Substitutions in a nanobody against a putative pterin-4-alpha-carbinolamine dehydratase

The target was a putative pterin-4-alpha-carbinolamine dehydratase from Alphaproteobacteria.

Target sequence: MPDIAAAMLQGWSAQTGPREALSKTFTFASFADAIQWMVQIAAEADRLDHHPEWFNVYDRVEVCLTTHDAGGVTTLDLALARFMDAAFSK

Starting nanobody, numbered sequentially rather than by an antibody scheme: QVQLVESGGGLVQAGGSLRLSCGASGTDGIIFDMGWYRQASGKQRELVASITPLDITEYADSVKGRFTISRDNAKNTVYLQMNSLKPEDTAVYYCKAEIYEGKRFYDYWGQGTQVTVSS

Backbone model:
Amino acid sequence: MPDIAAAMLQGWSAQTGPREALSKTFTFASFADAIQWMVQIAAEADRLDHHPEWFNVYDRVEVCLTTHDAGGVTTLDLALARFMDAAFSK
Amino acid sequence: QVQLVESGGGLVQAGGSLRLSCGASGTDGIIFDMGWYRQASGKQRELVASITPLDITEYADSVKGRFTISRDNAKNTVYLQMNSLKPEDTAVYYCKAEIYEGKRFYDYWGQGTQVTVSS
Repeated sequence: MPDIAAAMLQGWSAQTGPREALSKTFTFASFADAIQWMVQIAAEADRLDHHPEWFNVYDRVEVCLTTHDAGGVTTLDLALARFMDAAFSK
Repeated sequence: QVQLVESGGGLVQAGGSLRLSCGASGTDGIIFDMGWYRQASGKQRELVASITPLDITEYADSVKGRFTISRDNAKNTVYLQMNSLKPEDTAVYYCKAEIYEGKRFYDYWGQGTQVTVSS
């Protein structure tokens, strides 16, 4: 149900093709801010034992959330997405 | 000087297929998003398809299931496979690339390639 999940999360897009996923690109004021945010996310990802695919260039971080062994989006992806949004808002 | 060079446009009958290509040259920068836009006569330019560095794709509703975007990062090239073409797909198609260079992001556009679908 990635379309419903994306509607509940502002700025996230649902992928329904060969790989079900949630995606969002975060833009920061600086490279240092982007890295600091990624470090916060890394700690939560380890706590959940669930990790994002992501790509950083300077002040931008593209994120893709999916659960490999489920072949799509799960509640772990939603939990990490909500944490990412909350950490970005601060 | 960054250049986006488009190819693959032309005249095709309805139901046919075309494959567009767009190569980016003249840059040592990092290419972020790439995509295809189109502009029909008398209409505004619209997004057709886009693709991110992680191969996350987006499509206009009017082309979903018929068009496929892909990229080859080693060649700095984006492709648009257009199947089941309709007369409504007739437009000038423009390649777009967002490139990080010189400590900022820049948008670059190709010159456009005409796609004409006859009924």

All structures and binding changes described here were computed, and none was measured.

The first mutant changed Ile56 to Val in the nanobody's CDR2, where the isoleucine lay against the target's Gln15, Ser23 and Cys64. The substitution was predicted to be neutral and was not kept. Valine, one carbon shorter, still met Gln15 and Ser23 but lost Cys64, while the nanobody's Phe32 picked up the target's Arg60.

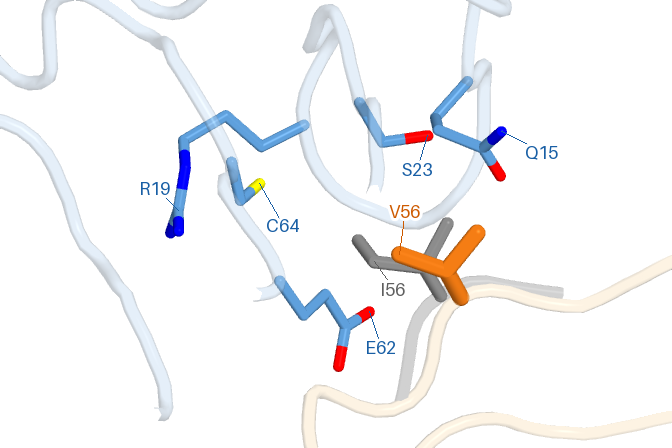
Ile56 to Val, with the old side chain in gray, the new one in orange, and target residues including Gln15, Ser23 and Cys64 in blue. Only one of the repeated predictions is pictured each time, with dashes for its possible hydrogen bonds; the text goes by what most predictions agree on, which may be fewer bonds.

Nearby in CDR2, Leu54 to Met replaced a residue that packed against the target's Trp54, Phe55 and Glu62 and hydrogen bonded to Glu62 through the backbone. This was predicted to be harmless, but without a gain the leucine stayed. Methionine preserved those interactions and also reached the target's Glu53, so another flexible, nonpolar side chain seemed to serve about equally well.

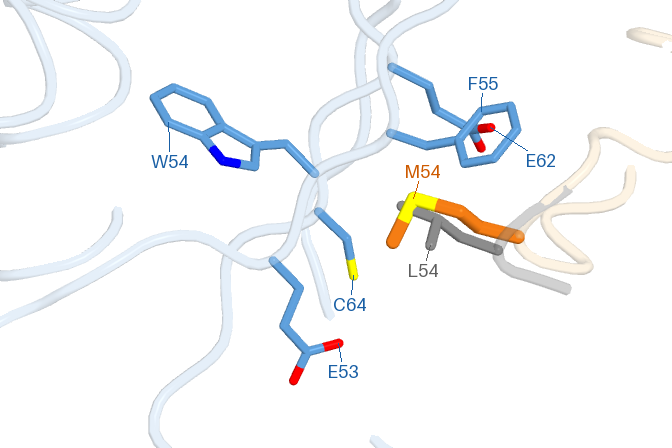
Leu54 to Met beside the target's Glu53, Trp54, Phe55 and Glu62.

Thr52, also in CDR2, rested on the target's Glu62 and formed a hydrogen bond with it. Thr52 to His was expected to reduce affinity. The mutant could not be placed reliably on the target, perhaps because an imidazole ring was too bulky to stand in for a small hydroxyl-bearing side chain.

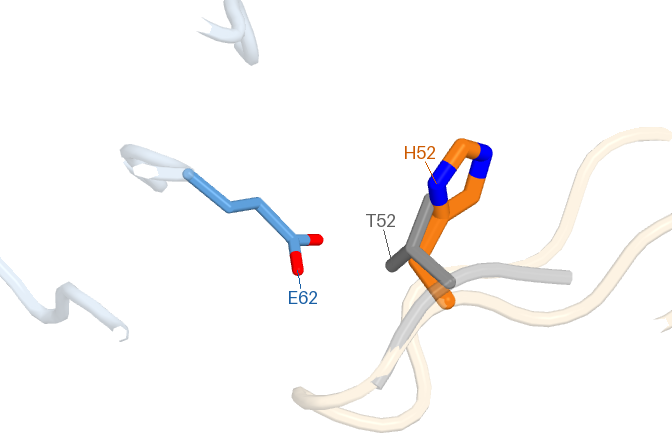
Thr52 to His next to the target's Glu62.

One mutant combined Pro53 to Lys, Leu54 to Asn and Phe105 to Gln. The proline had touched the target's Phe55, the leucine its Trp54, Phe55 and Glu62, and the CDR3 phenylalanine its Val57 and Arg60. The calculation disfavored the set and found no convincing binding mode. Each substitution made a nonpolar contact residue polar, but their individual effects could not be separated.

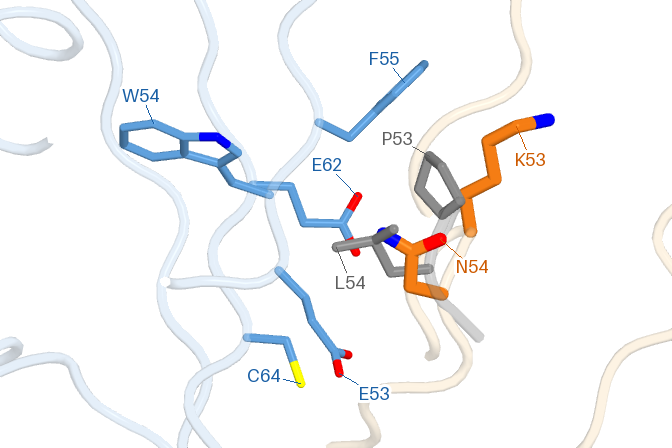
Leu54 to Asn and Pro53 to Lys near the target's Trp54, Phe55 and Glu62.

Thr52 to Asp exchanged the hydrogen-bond partner of the target's Glu62 for an acid of similar size. The result was a predicted loss, with no dependable model of the complex. Aspartate normally cannot donate a hydrogen bond, and its negative charge probably repelled the glutamate.

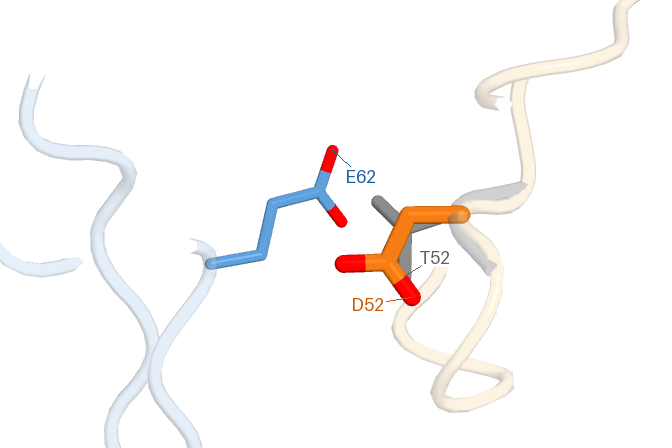
Thr52 to Asp alongside the target's Glu62.

Leu54 to His put an aromatic ring where the leucine had met the target's Trp54, Phe55 and Glu62. It was predicted to be harmful, and the nanobody's placement became uncertain. A rigid, polar ring may have fitted this surface less well than leucine or methionine.

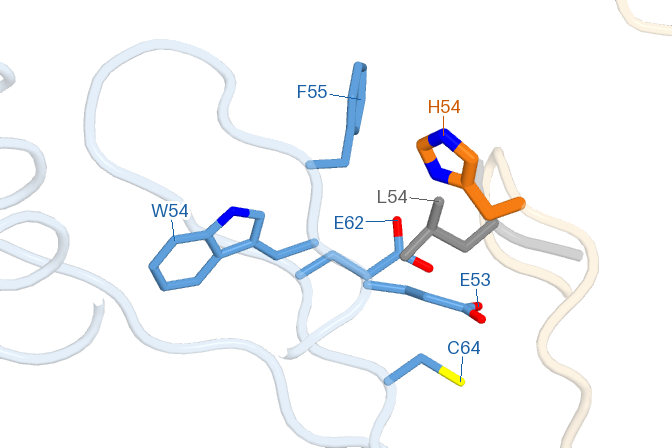
Leu54 to His with the target's Trp54, Phe55 and Glu62.

Leu54 to Arg offered the same patch a positive charge, in reach of the target's Glu53 and Glu62 at least in principle. This was predicted to be deleterious, and no well-defined complex emerged. Nonpolar packing apparently mattered more here than the chance of a salt bridge.

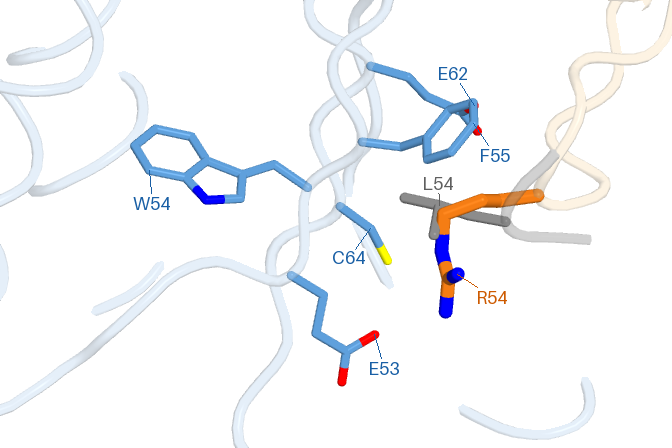
Leu54 to Arg near the target's Glu53, Trp54, Phe55 and Glu62.

Pro53 to Asn, Leu54 to Tyr and Tyr100 to Ile were then made together. They altered both CDR2 contacts with the target's Phe55, along with a CDR3 residue lying on its Val57 and Tyr58. The combination was expected to reduce affinity and gave no trustworthy pose. Losing the proline's rigidity or crowding position 54 could have contributed, but neither was isolated.

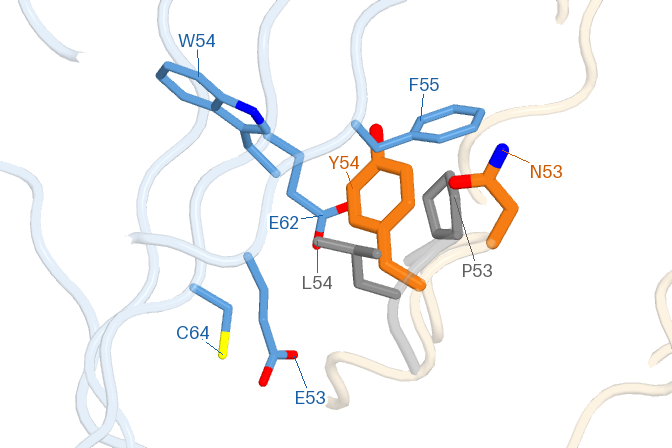
Leu54 to Tyr and Pro53 to Asn, laid onto the earlier design's pose, with the target's Trp54, Phe55 and Glu62.

Tyr100 to Ser removed the ring that covered the target's Val57 and Tyr58. The calculation rated it about level with the starting nanobody, which remained the best design so far. Serine only grazed Val57, but in CDR1 Ile30 gained the target's Phe55 and Phe32 gained its Arg60, possibly making up the difference.

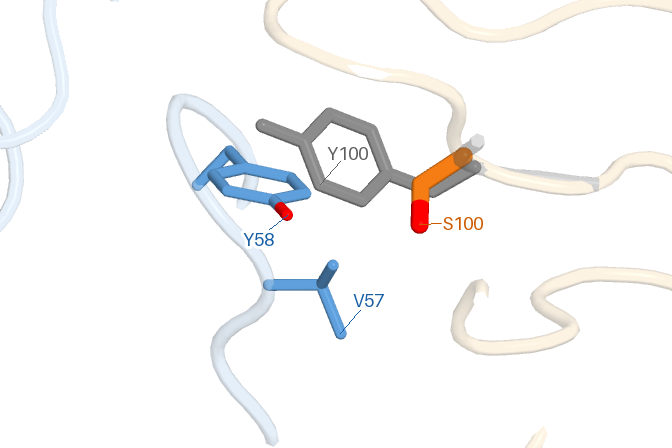
Tyr100 to Ser by the target's Val57 and Tyr58.

Tyr100 to Phe kept the ring that faced the target's Val57 and Tyr58 and deleted only its hydroxyl. This was predicted to be beneficial, and the mutant became the best design so far. Phenylalanine touched the same residues, so the contacts did not explain the gain. The hydroxyl may have been costly to withdraw from water without a partner.

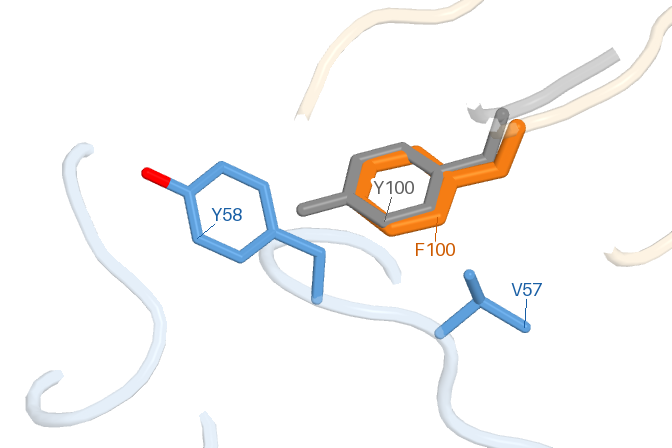
Tyr100 to Phe against the target's Val57 and Tyr58.

On that background, Pro53 to Met replaced the CDR2 residue resting on the target's Phe55. A large loss was predicted, and the model no longer settled on a binding mode. Since methionine is also nonpolar, proline's compact shape or its restraint of the loop backbone was probably what mattered.

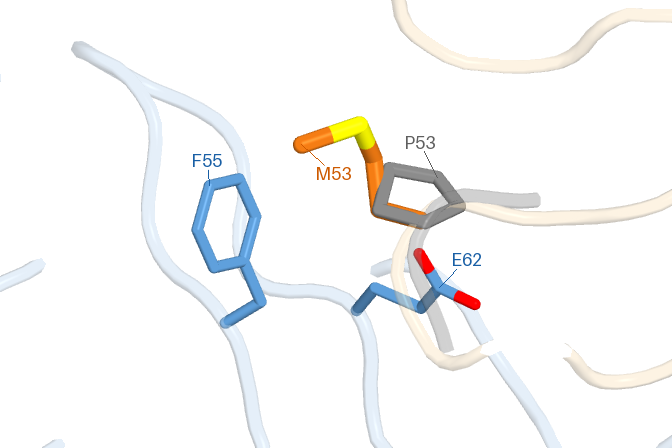
Pro53 to Met near the target's Phe55 and Glu62.

In CDR1, Phe32 to Trp enlarged a ring that by then contacted the target's Phe55, Val57 and Arg60. It was expected to enhance affinity greatly and was carried forward with Phe100. Tryptophan retained those contacts and extended to Glu62, and the nanobody's Ile30 gained the target's Phe55. The broader indole probably covered this stretch of strands more completely.

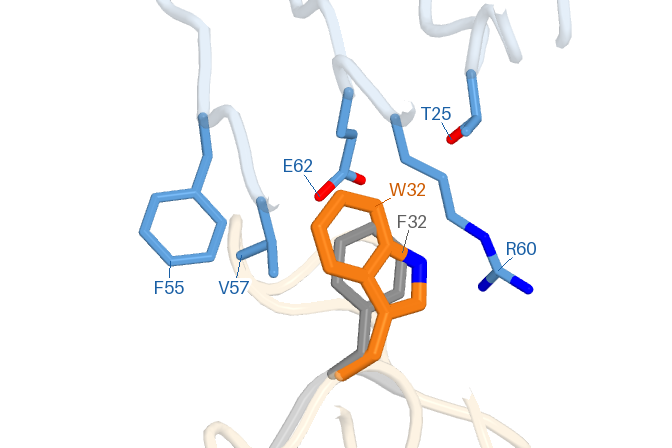
Phe32 to Trp with the target's Phe55, Val57, Arg60 and Glu62.

Phe100 to Gln placed a flexible amide where the ring had packed on the target's Val57 and Tyr58. It was predicted to be very harmful, leaving no reliable pose. Lost nonpolar packing could be only part of the reason, because serine had been tolerated in place of tyrosine. The longer polar side chain, or the changed background, may also have mattered.

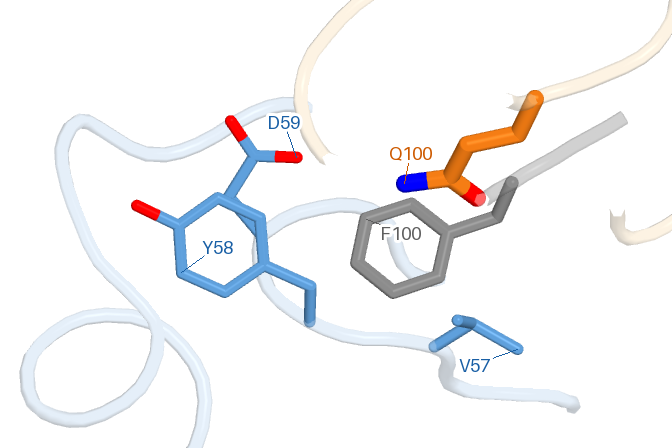
Phe100 to Gln beside the target's Val57, Tyr58 and Asp59.

Another mutant joined Thr52 to Ser, Ile56 to Met and Tyr106 to Thr. Thr52 had packed on and hydrogen bonded to the target's Glu62, Ile56 now touched only its Gln15 and Ser23, and Tyr106 in CDR3 had no consistent target contact. The calculation favored the combination, and all three substitutions entered the best design so far. Serine kept the hydrogen bond without the packing, methionine added the target's Cys64, and Thr106 likewise made no lasting contact. Methionine's reach may have helped, though no single substitution could be credited.

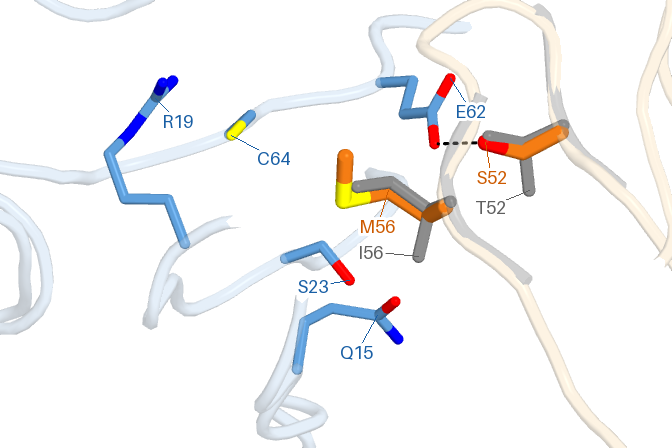
Ile56 to Met and Thr52 to Ser with the target's Gln15, Ser23, Glu62 and Cys64.

Ser52 to Ile, Pro53 to Leu and Phe105 to Met followed as a group, replacing residues that met the target's Glu62, its Phe55, and its Val57 and Arg60, respectively. The mutant was strongly disfavored by the calculation and could not be positioned with confidence. Removing the hydroxyl and the proline was a plausible cause, which left the effect of Met105 unknown.

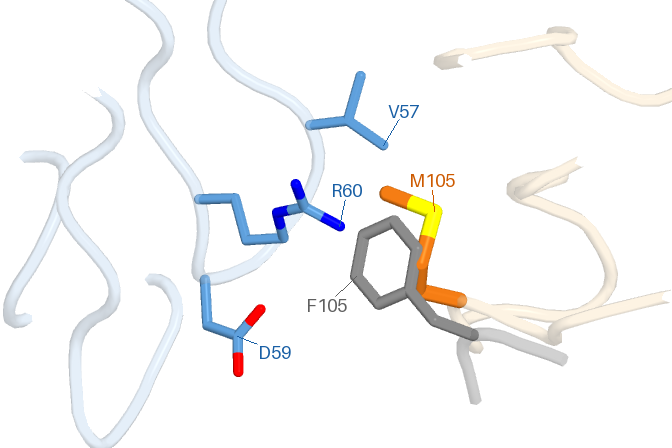
Phe105 to Met near the target's Val57, Asp59 and Arg60.

Phe100 to Tyr restored the original hydroxyl to the ring lying on the target's Val57 and Tyr58. This was a predicted loss, so phenylalanine stayed. The contacts again did not change, but the preference for the plain ring had now appeared in two backgrounds.

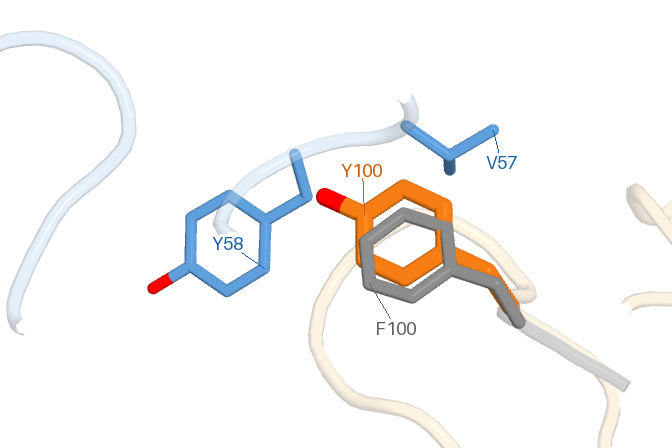
Phe100 to Tyr against the target's Val57 and Tyr58.

Ser52 to Glu replaced the hydroxyl that hydrogen bonded to the target's Glu62 with a longer, acidic side chain. It was expected to reduce affinity sharply. The new glutamate hydrogen bonded to the target's Thr25, and the nanobody's Thr57 bonded to the target's Gln15, but Glu52 also pressed against Glu62. Repulsion between the carboxylates probably outweighed those bonds, consistent with the aspartate result.

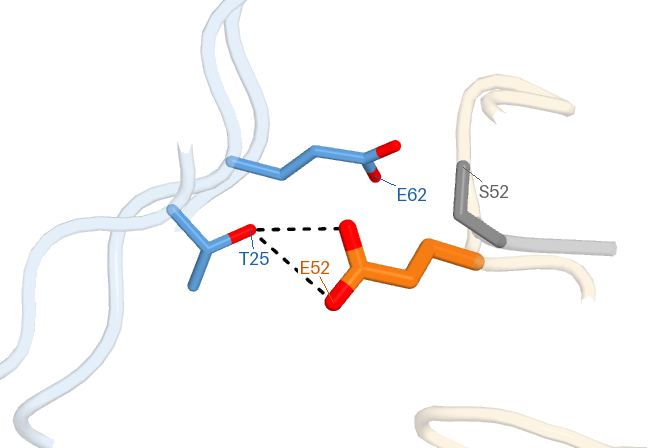
Ser52 to Glu with the target's Thr25 and Glu62.

The best design overall carried Phe32 to Trp, Thr52 to Ser, Ile56 to Met, Tyr100 to Phe and Tyr106 to Thr. It had a confidently modelled interface and a large predicted gain over the starting nanobody.

Final sequence: QVQLVESGGGLVQAGGSLRLSCGASGTDGIIWDMGWYRQASGKQRELVASISPLDMTEYADSVKGRFTISRDNAKNTVYLQMNSLKPEDTAVYYCKAEIFEGKRFTDYWGQGTQVTVSS

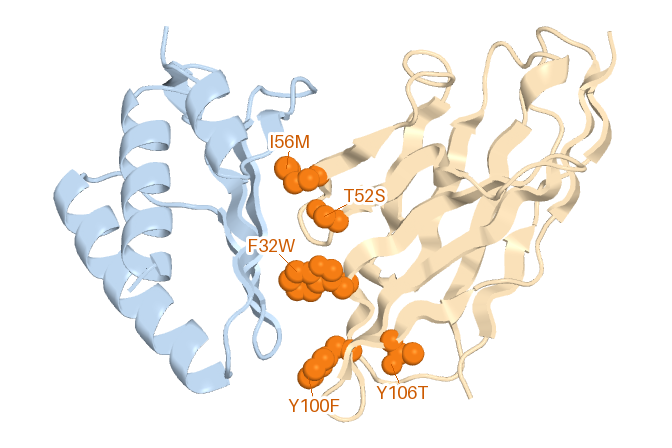
The whole final complex, with the target in pale blue, the nanobody in pale orange and the side chains that differ from the start as orange spheres.

Against this target, the predictions favor broad nonpolar coverage of its Phe55 and Val57. Tryptophan at nanobody position 32 supplied much of that, beside Ile30, while Phe100 covered the target's Val57 and Tyr58 and was preferred to tyrosine or glutamine. The target's Arg60 packed against the nanobody's Trp32 and Phe105 and formed a salt bridge with its Glu98. Ile30 and Glu98 were never varied, and Phe105 only in combinations, so their importance rests on the modelled contacts.

In CDR2, the predictions favor a small hydroxyl side chain at position 52 to bond with the target's Glu62, proline at 53 against its Phe55, and leucine or methionine at 54 against its Trp54 and Phe55. Position 56 accepted several nonpolar side chains, with methionine spanning the target's Gln15, Ser23 and Cys64 in the best design. The calculations argue against acidic or bulky residues at 52, replacing the proline, and polar or charged residues at 54.